# An antibody Fv against the helical face of a DUF3194 protein

A lone lysine stood out at this site, the only positive side chain on a helical surface of acidic, small polar and hydrophobic residues. It belonged to our target, a DUF3194 domain-containing protein from Methanobacteriaceae.

The target sequence was: MKKLKSLNQEELDEISDFLSSTAIDYILSKVSSKELLDIDVNIEISYKTELDVDMSIALDFDEFSSCNNELINQTIDISLSALDSFLDSYRE

The starting antibody Fv was: VH: QVQLQQSGAELVKPGASVKISCKASGYTFTDYYANWVKQRPGKGLEWIGQISPKYGTTNYNGKFKGKATLTADKSSSTAYMQFSSLTSEDSAVYFCARVPYSSTGNGIYWGQGTTLTVSS VL: DIQMTQTTSSLSASLGDRVSISCRASQDILQALNWYQQKPDGTVKLLIHYADSLHSGVPSRFSGSGFGTDYSLTITNLEQEDIATYFCQQILYLPATFGAGTKLEIK

The predicted pose of the binder on its target:
């Protein structure tokens, strides 16, 4: 396995785009857009000695209570799992 | 409407190079990956690699690394795949596909395919 | 690499029938699985994305299901236009591997 290279801001932006797009697309594939008022995806990336990604998601539903914890956890799991393979394009 | 129009069939000799094009229309070219897939009879479908026109990044199936080179021209909304050192094993139909920047698969559209024949 | 297995290489059925096509992944792919239809003329179209989400414009007689490693595509009320080869693809890990395909014929 090759070492992750130093990343510039544009490359960090690509990682953020990939994570947020994966999260939003997954959520929209599992819930009706009529029921979902808002998706707020927050991604914090720090890169010092290694890449550290912290992802949090908030969902706002019109008429339904809090069945969203499982969906949020699933969304984070699939997004971070997909990121591992995606990062191959950034390894030296 | 989303359309991916690929260049026409190619007949080439072993050892040659070829460049297959995939012209996109009906969507913002830089908002999606361009993917490439190989299909040989009896061998199924093989993912070759992908390119992000927005970021210029590529990811290749290790089987095709060094064989295929993916490029994109933002001004013409065209993705390209170039093969070098062709052999008969490279004879196949090659597809391009539009793939979202995600692992959900929503909104994937395929081009019509380009037949490549490598023959002496 | 993730292996995608479609154990049935060809399937014959009658008009109006219900058929299911199986696809198995060598490890958990978290429902990141697409189904494609390739017509005899070679054209390929997306049917189902993310295991069970119907792509826009695809008839509702197509449906997908599954989780973990086991997935299926179901076609009800078969029509002549459904003669095609059906491929699954996992898209969670790169390379984004395909199943070998299942050819559907109408007898």
């Amino acid at each position: 396995m090759k070492k992750l290279k130093s990343l510039n801001q544009e490359e960090l932006d690509e990682i953020s785009d990939f994570l947020s797009s994966t999260a939003i697309d997954y959520i929209l594939s599992k819930v009706s857009s009529k029921e979902l008022l808002d998706i707020d995806v927050n991604i914090e990336i720090s890169y010092k000695t290694e890449l550290d990604v912290d992802m949090s998601i908030a969902l706002d539903f019109d008429e339904f209570s809090s069945c969203n914890n499982e969906l949020i956890n699933q969304t984070i799991d699939i997004s971070l799992s997909a990121l591992d393979s995606f990062l191959d394009s950034y390894r030296e | 409407q989303v359309q991916l129009q690929q260049s026409g069939a190619e007949l080439v000799k072993p050892g040659a190079s070829v460049k297959i094009s995939c012209k996109a229309s009906g969507y913002t070219f830089t908002d999606y990956y361009a993917n490439w897939v190989k299909q040989r009879p009896g061998k199924g479908l093989e993912w070759i690699g992908q390119i992000s026109p927005k970021y210029g990044t590529t990811n290749y199936n290790g089987k095709f690394k060094g064989k295929a080179t993916l490029t994109a021209d933002k001004s013409s909304s065209t993705a390209y795949m170039q093969f070098s050192s062709l052999t008969s094993e490279d004879s196949a139909v090659y597809f391009c596909a539009r793939v979202p920047y995600s692992s959900t698969g929503n909104g994937i559209y395929w081009g019509q395919g380009t037949t490549l024949t490598v023959s002496s | 690499d993730i292996q995608m297995t479609q154990t049935t290489s060809s399937l014959s059925a009658s008009l109006g029938d219900r058929v299911s096509i199986s696809c198995r992944a060598s490890q958990d792919i978290l429902q990141a699985l697409n189904w494609y239809q390739q017509k005899p003329d070679g054209t390929v179209k997306l049917l189902i994305h993310y295991a069970d989400s119907l792509h826009s414009g695809v008839p509702s007689r197509f449906s997908g299901s599954g989780f973990g490693t086991d997935y299926s595509l179901t076609i009800t009320n078969l029509e002549q236009e459904d003669i095609a080869t059906y491929f699954c693809q996992q898209i969670l890990y790169l390379p984004a591997t395909f199943g070998a395909g299942t050819k559907l014929e109408i007898k």

All structures and effects on binding were computed, and none was measured. Numbering ran sequentially along each chain. Antibody residues are called heavy-chain or light-chain, and their contact partners are always target residues. Each variant was built on the best design so far, the incumbent, and only an improvement was carried forward.

## 1. Heavy-chain 55 and light-chain 30

We began with heavy-chain tyrosine 55 to methionine and light-chain leucine 30 to isoleucine. The tyrosine lay against the target's Glu10, Asp13 and Glu14 and hydrogen-bonded to Asp17; the leucine grazed Asp77, Ile78 and Ser81.

Predicted affinity was far lower, and no reliable complex emerged. Methionine lacks both ring and hydroxyl, a plausible cost, though either substitution could have been responsible.

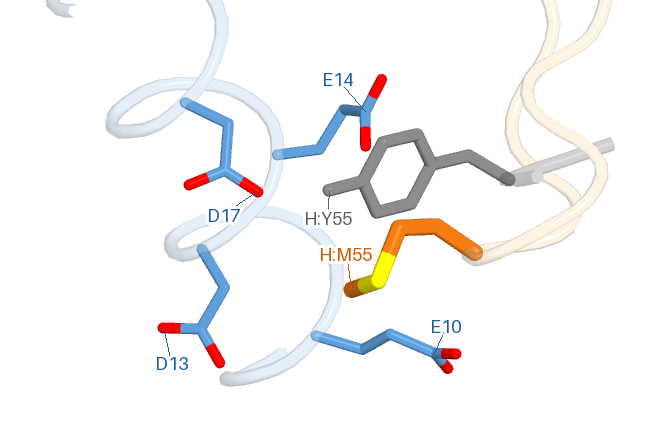
Heavy-chain tyrosine 55 to methionine beside Glu10, Asp13, Glu14 and Asp17, with the old side chain gray, the new one orange and target residues blue. Each close-up shows one of several predicted models, with close polar atoms joined by dashes; the description keeps to bonds found in a majority of the models.

## 2. Light-chain 32

Next came light-chain alanine 32 to valine, in CDR-L1, where alanine made no lasting contact.

The model indicated improved binding, and this became the incumbent. Valine reached the target's Ile78, while light-chain Leu30 settled against Asp77. A modest hydrophobic extension probably suited the nonpolar isoleucine.

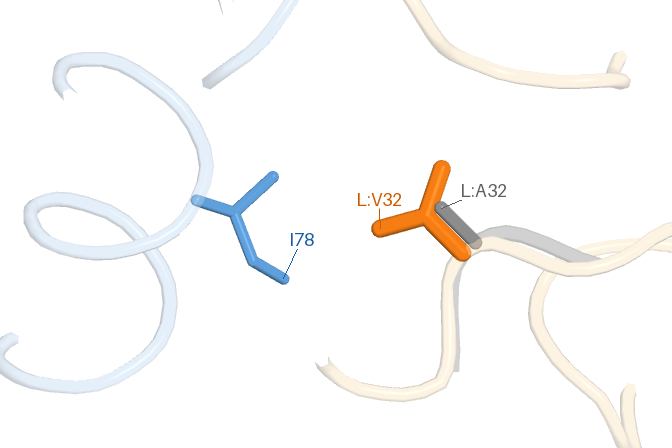
Light-chain alanine 32 to valine, near the target's Ile78.

## 3. Light-chain 32, 50, 52 and 94

This variant combined light-chain valine 32 to proline, tyrosine 50 to alanine, aspartate 52 to histidine and leucine 94 to valine. The old residues respectively touched Ile78, covered Tyr26 and Ser29, formed a salt bridge with Lys30, and bonded through the backbone to Ser85.

The combination seemed to hurt predicted binding. Positions 32 and 94 kept their contacts, but alanine and histidine only brushed the target. The lost packing and salt bridge in CDR-L2 were the likeliest causes.

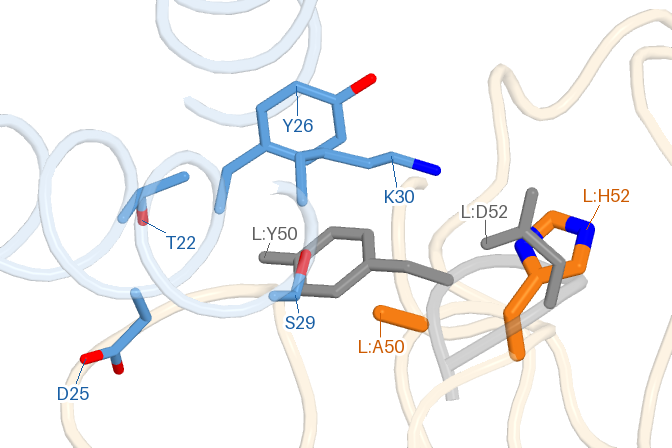
Light-chain tyrosine 50 to alanine and aspartate 52 to histidine, near the target's Tyr26, Ser29 and Lys30.

## 4. Light-chain 50

Light-chain tyrosine 50 to aspartate replaced the ring that rested on Tyr26 and Ser29, at a position with a backbone hydrogen bond to Lys30.

Modelled binding was left essentially unchanged, so tyrosine stayed. Aspartate preserved the Tyr26 contact and the backbone bond, and hydrogen-bonded to Ser29. Polar contact apparently could stand in for the ring.

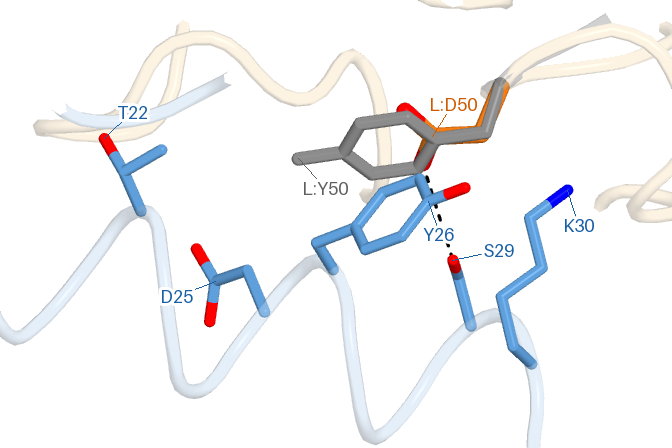
Light-chain tyrosine 50 to aspartate, near the target's Tyr26, Ser29 and Lys30.

## 5. Heavy-chain 101

In CDR-H3, heavy-chain tyrosine 101 to glutamine altered a residue whose contact was a backbone hydrogen bond to Ser21.

The result was a stronger predicted binder and a new incumbent. That bond persisted, while heavy-chain Tyr33 and Asn59 engaged Phe86 and light-chain His49 met Ser29. Glutamine added no contact itself, so the benefit was probably indirect.

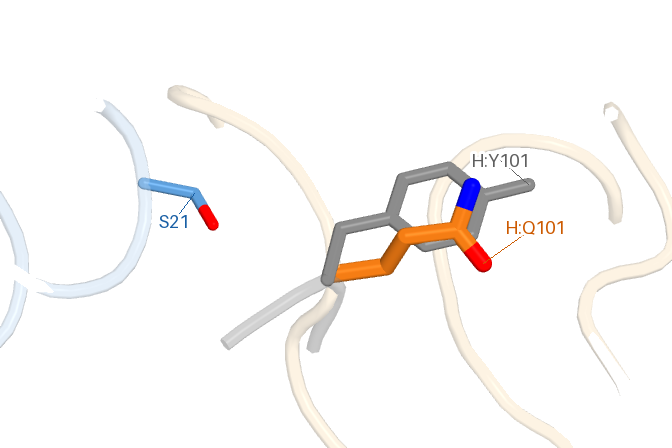
Heavy-chain tyrosine 101 to glutamine, near the target's Ser21.

## 6. Heavy-chain 103 and light-chain 30, 32 and 92

Heavy-chain serine 103 to valine came with light-chain leucine 30 to aspartate, valine 32 to threonine and leucine 92 to isoleucine. The serine skimmed Ser21. The light-chain residues gathered around Ile78, with Leu30 also touching Asp77 and Leu92 reaching Ser81 and Ala82.

On this prediction, binding would be much weaker, with no dependable pose. Adding polarity around Ile78 and an acid beside Asp77 may both have hurt.

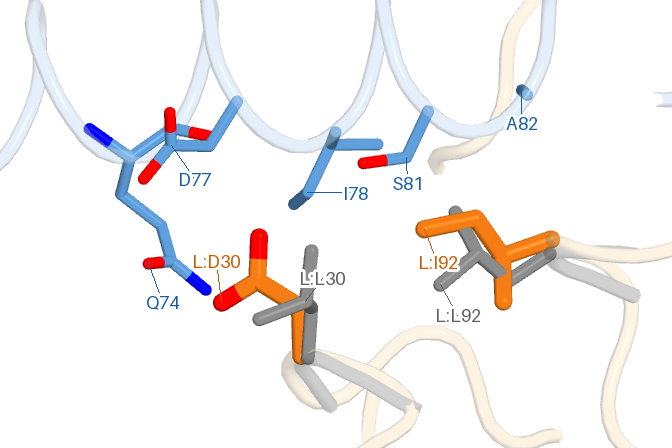
Light-chain leucine 92 to isoleucine and leucine 30 to aspartate, laid onto the earlier pose near the target's Asp77, Ile78 and Ala82.

## 7. Heavy-chain 55 and light-chain 53

Here the substitutions were heavy-chain tyrosine 55 to aspartate and light-chain serine 53 to glutamate. The tyrosine contacted Glu10, Glu14 and Asp17; the serine hydrogen-bonded to the backbone of Ser29.

Computed affinity fell far below the incumbent's, and the Fv could not be placed confidently. Repulsion between aspartate and the target's acids was plausible, although the glutamate was not tested separately.

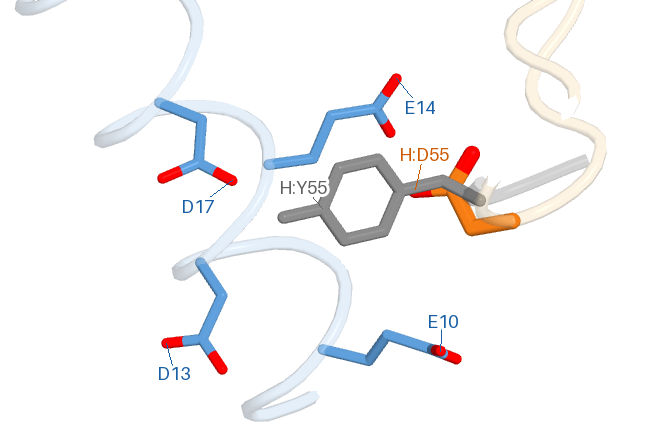
Heavy-chain tyrosine 55 to aspartate, laid onto the earlier pose near the target's Glu10, Asp13, Glu14 and Asp17.

## 8. Heavy-chain 33 and 57, light-chain 32 and 50

Heavy-chain tyrosine 33 to leucine and threonine 57 to isoleucine joined light-chain valine 32 to leucine and tyrosine 50 to phenylalanine. In that order, the originals lay against Phe18 and Phe86, hydrogen-bonded to Glu14, touched Ile78, and hydrogen-bonded to Asp25.

The model reported severely impaired binding. Heavy-chain Leu33 lost the phenylalanines, and the bonds from heavy-chain 57 and light-chain 50 vanished. New packing by the isoleucine on Glu11 and Tyr90 apparently could not compensate.

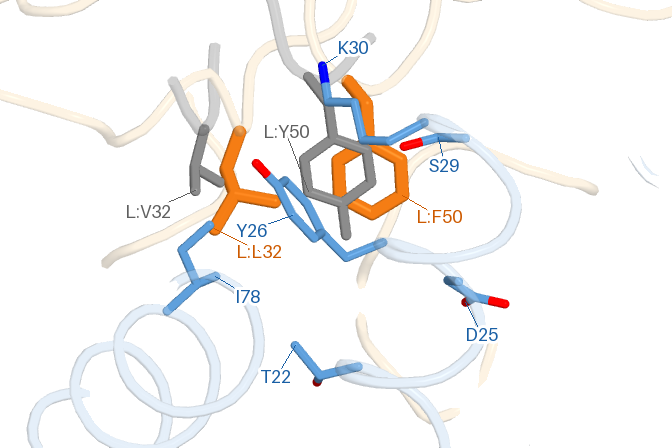
Light-chain tyrosine 50 to phenylalanine and valine 32 to leucine, near the target's Asp25, Tyr26 and Ile78.

## 9. Heavy-chain 31, 33, 52 and 103

This heavy-chain variant carried aspartate 31 to asparagine, tyrosine 33 to phenylalanine, serine 52 to asparagine and serine 103 to threonine. Asp31 had no stable partner, Tyr33 met Phe18 and Phe86, and the serines grazed Glu14 and Ser21 respectively.

The set appeared to help predicted binding, and all four were kept. Heavy-chain Phe33 held Phe86, Asn52 hydrogen-bonded to Glu14, and Thr103 gained packing and a backbone bond at Thr22, while Asn31 stayed unengaged. These gains may have outweighed the loss of Asp17 bonds from heavy-chain Lys54 and Tyr55.

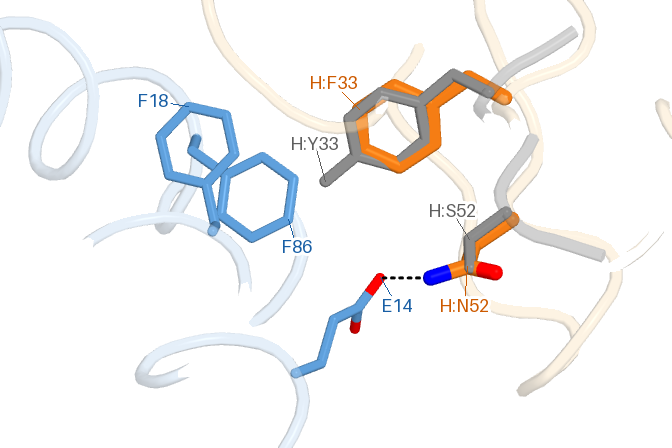
Heavy-chain tyrosine 33 to phenylalanine and serine 52 to asparagine, near the target's Glu14, Phe18 and Phe86.

## 10. Heavy-chain 103

Heavy-chain threonine 103 to leucine enlarged the residue nestled against Thr22.

Modelled binding was sharply weakened. Leucine touched Phe18, Thr22, Ile78 and Ala82, but heavy-chain Asn59 lost its bond to Phe86, and light-chain Leu30 let go of Gln74 and Asp77. The extra bulk may have unseated the rest of the Fv.

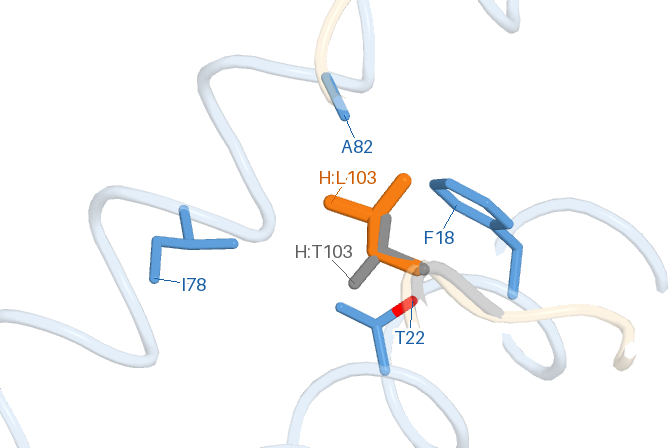
Heavy-chain threonine 103 to leucine, among the target's Phe18, Thr22, Ile78 and Ala82.

## 11. Heavy-chain 103

Heavy-chain threonine 103 to serine removed a methyl group from that same Thr22 contact.

The Fv ended up a weaker predicted binder, so threonine remained. Serine kept the backbone bond but lost the packing. This isolated a contribution from threonine, which seemed to fill a space too large for serine and too tight for leucine.

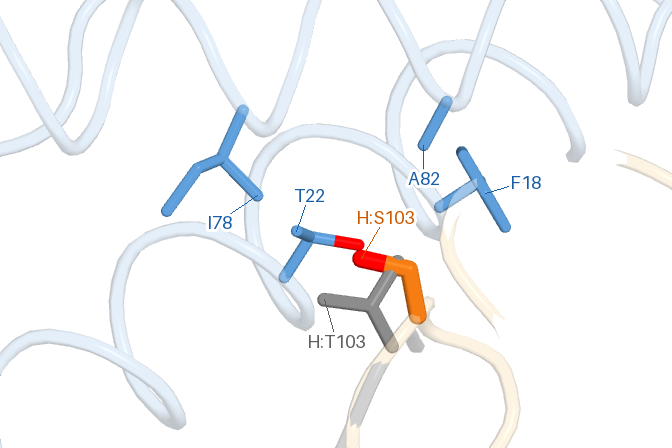
Heavy-chain threonine 103 to serine, among the target's Phe18, Thr22, Ile78 and Ala82.

## 12. Heavy-chain 55 and 104, light-chain 92 and 93

Heavy-chain tyrosine 55 to isoleucine and threonine 104 to arginine accompanied light-chain leucine 92 to tyrosine and tyrosine 93 to aspartate. The heavy-chain pair had touched Glu10, Glu14 and Asp25; the light-chain pair covered Ile78, Ser81, Ala82 and Ser85.

The calculation made binding much weaker and yielded no trustworthy complex. With several patches disturbed together, no single cause could be assigned.

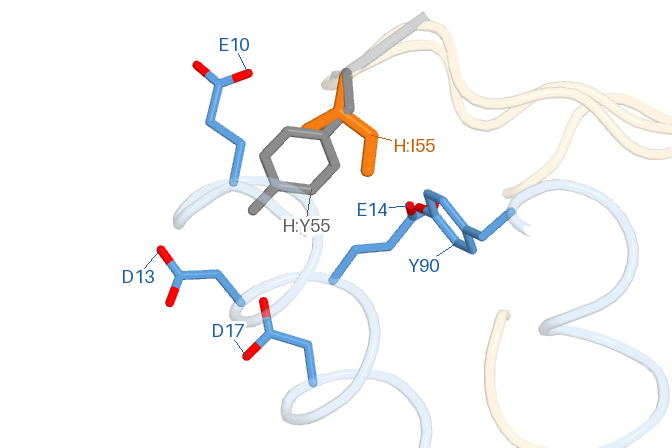
Heavy-chain tyrosine 55 to isoleucine, laid onto the earlier pose near the target's Glu10, Glu14 and Asp17.

## 13. Light-chain 32 and 52

Light-chain valine 32 to asparagine and aspartate 52 to leucine changed the partners of Ile78 and Lys30.

Predicted affinity was far lower, and the pose was uncertain. Both sites were probably mismatched, with an amide facing a hydrocarbon and a hydrocarbon facing a charge.

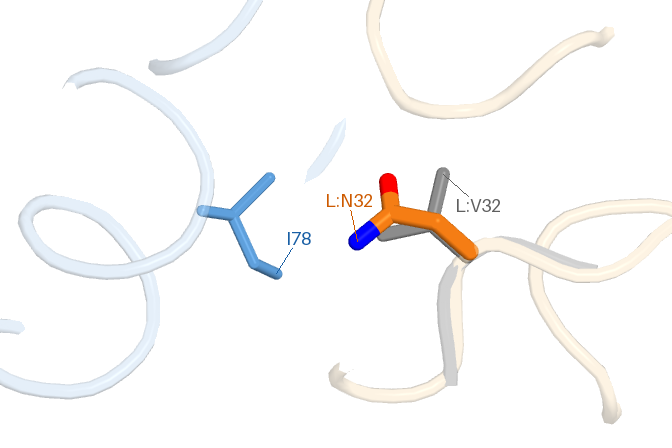
Light-chain valine 32 to asparagine, laid onto the earlier pose near the target's Ile78.

## 14. Heavy-chain 55 and 104

Heavy-chain tyrosine 55 to aspartate was now paired with heavy-chain threonine 104 to isoleucine. The tyrosine rested on Glu10 and Glu14, the threonine on Asp25.

The model returned greatly impaired binding. Aspartate disengaged, and isoleucine moved onto Thr22 and Ala82. Heavy-chain Asn52 and Thr57 lost Glu14, and Phe33 lost Phe86. Charge repulsion, the isoleucine's new seat, or both may have shifted the heavy chain.

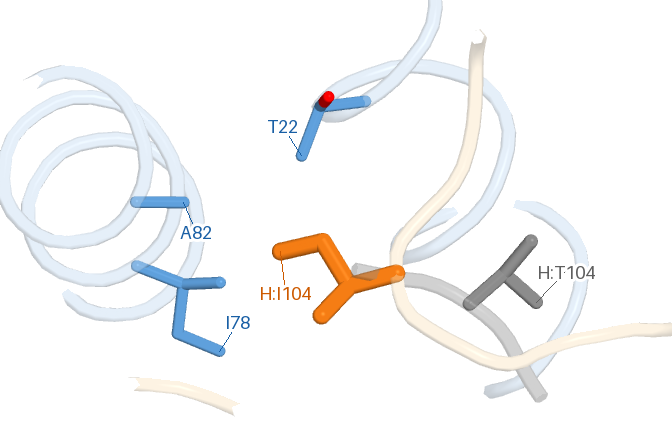
Heavy-chain threonine 104 to isoleucine, with the old binder laid onto the new pose near the target's Thr22, Ile78 and Ala82.

## 15. Heavy-chain 59

Heavy-chain asparagine 59 to aspartate charged a residue that hydrogen-bonded to Ser89 and the backbone of Phe86.

This looked harmful to predicted binding. The Ser89 bond survived, but the Phe86 bond disappeared, probably because aspartate cannot donate hydrogen to a backbone carbonyl. Renewed Asp17 bonds from heavy-chain Lys54 and Tyr55 did not rescue it.

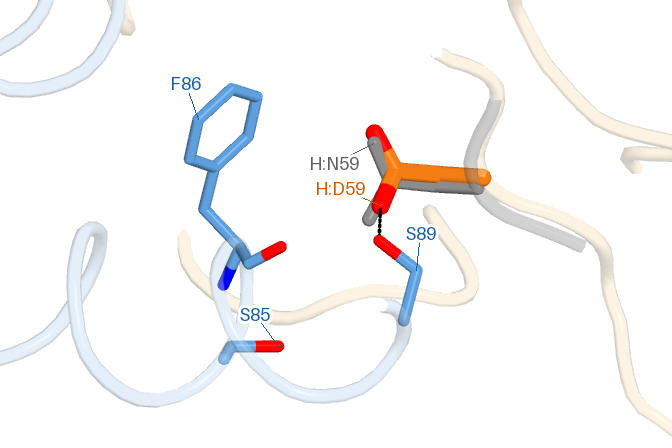
Heavy-chain asparagine 59 to aspartate, near the target's Ser85, Phe86 and Ser89.

## 16. Heavy-chain 104 and light-chain 91

Heavy-chain threonine 104 to glycine came with light-chain isoleucine 91 to proline. The threonine leaned on Asp25; the isoleucine had no regular target contact.

Computed binding improved, making this the incumbent. Glycine only skimmed Asp25 and proline stayed unengaged, but heavy-chain Tyr55 regained its Asp17 bond and light-chain Ser53 settled against Ser29. Altered loop shape might explain this, with neither substitution separately creditable.

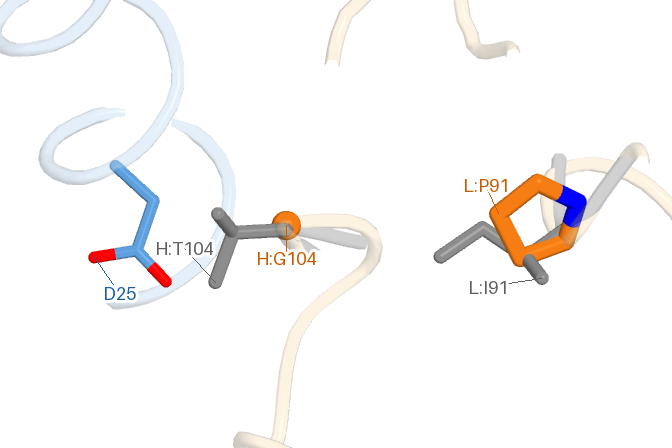
Heavy-chain threonine 104 to glycine and light-chain isoleucine 91 to proline, with the target's Asp25.

## 17. Heavy-chain 104

Heavy-chain glycine 104 to aspartate put an acid where the loop brushed Asp25.

The variant was predicted to bind much like the incumbent, so glycine stayed. Aspartate lay against Asp25 despite their like charges, and light-chain Ser53 lost its packing on Ser29. The contacts did not explain this tolerance.

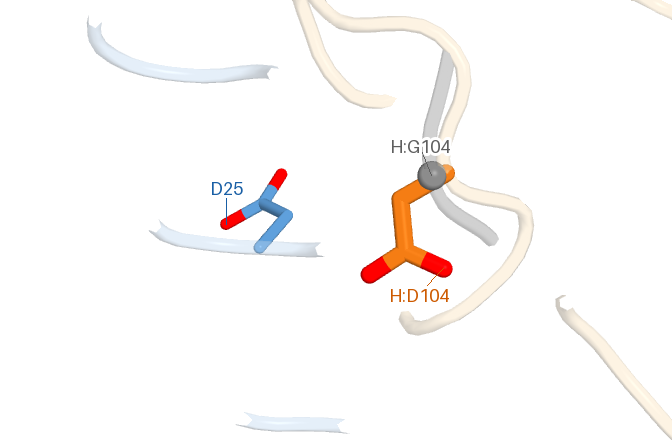
Heavy-chain glycine 104 to aspartate, beside the target's Asp25.

## What the predictions favored

The best design was variant 16, with a confident modelled interface and far better predicted binding than the start. It carried heavy-chain Asn31, Phe33, Asn52, Gln101, Thr103 and Gly104, and light-chain Val32 and Pro91.

Its sequence was: VH: QVQLQQSGAELVKPGASVKISCKASGYTFTNYFANWVKQRPGKGLEWIGQINPKYGTTNYNGKFKGKATLTADKSSSTAYMQFSSLTSEDSAVYFCARVPQSTGGNGIYWGQGTTLTVSS VL: DIQMTQTTSSLSASLGDRVSISCRASQDILQVLNWYQQKPDGTVKLLIHYADSLHSGVPSRFSGSGFGTDYSLTITNLEQEDIATYFCQQPLYLPATFGAGTKLEIK

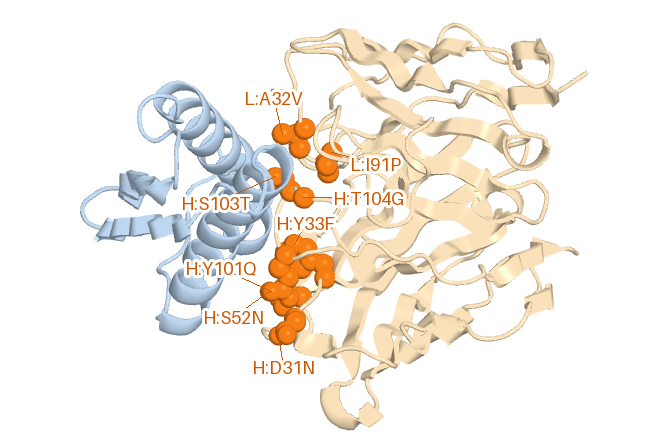
The final complex, with the target pale blue, the binder pale orange and side chains that differ from the start as orange spheres.

At the target's Glu14 and Asp17, the predictions favored neutral hydrogen-bond donors: heavy-chain Asn52, Tyr55 and Thr57. Every variant replacing Tyr55 fared far worse, though each carried other substitutions. Around Phe18 and Phe86, they favored an aromatic ring at heavy-chain 33 and an amide at 59. Against Thr22, threonine at heavy-chain 103 beat both serine and leucine, while neighboring Ser102 bonded to Asp25.

On the light chain, they favored hydrophobic Leu30, Val32 and Leu92 around Ile78, and Asp52 opposite that lone lysine, Lys30. Light-chain 50 and heavy-chain 104 each tolerated aspartate.

The changes to avoid, on this evidence, were acids at heavy-chain 55 or 59, bulk at heavy-chain 103 and, less certainly, polar residues against Ile78 or loss of the Lys30 salt bridge.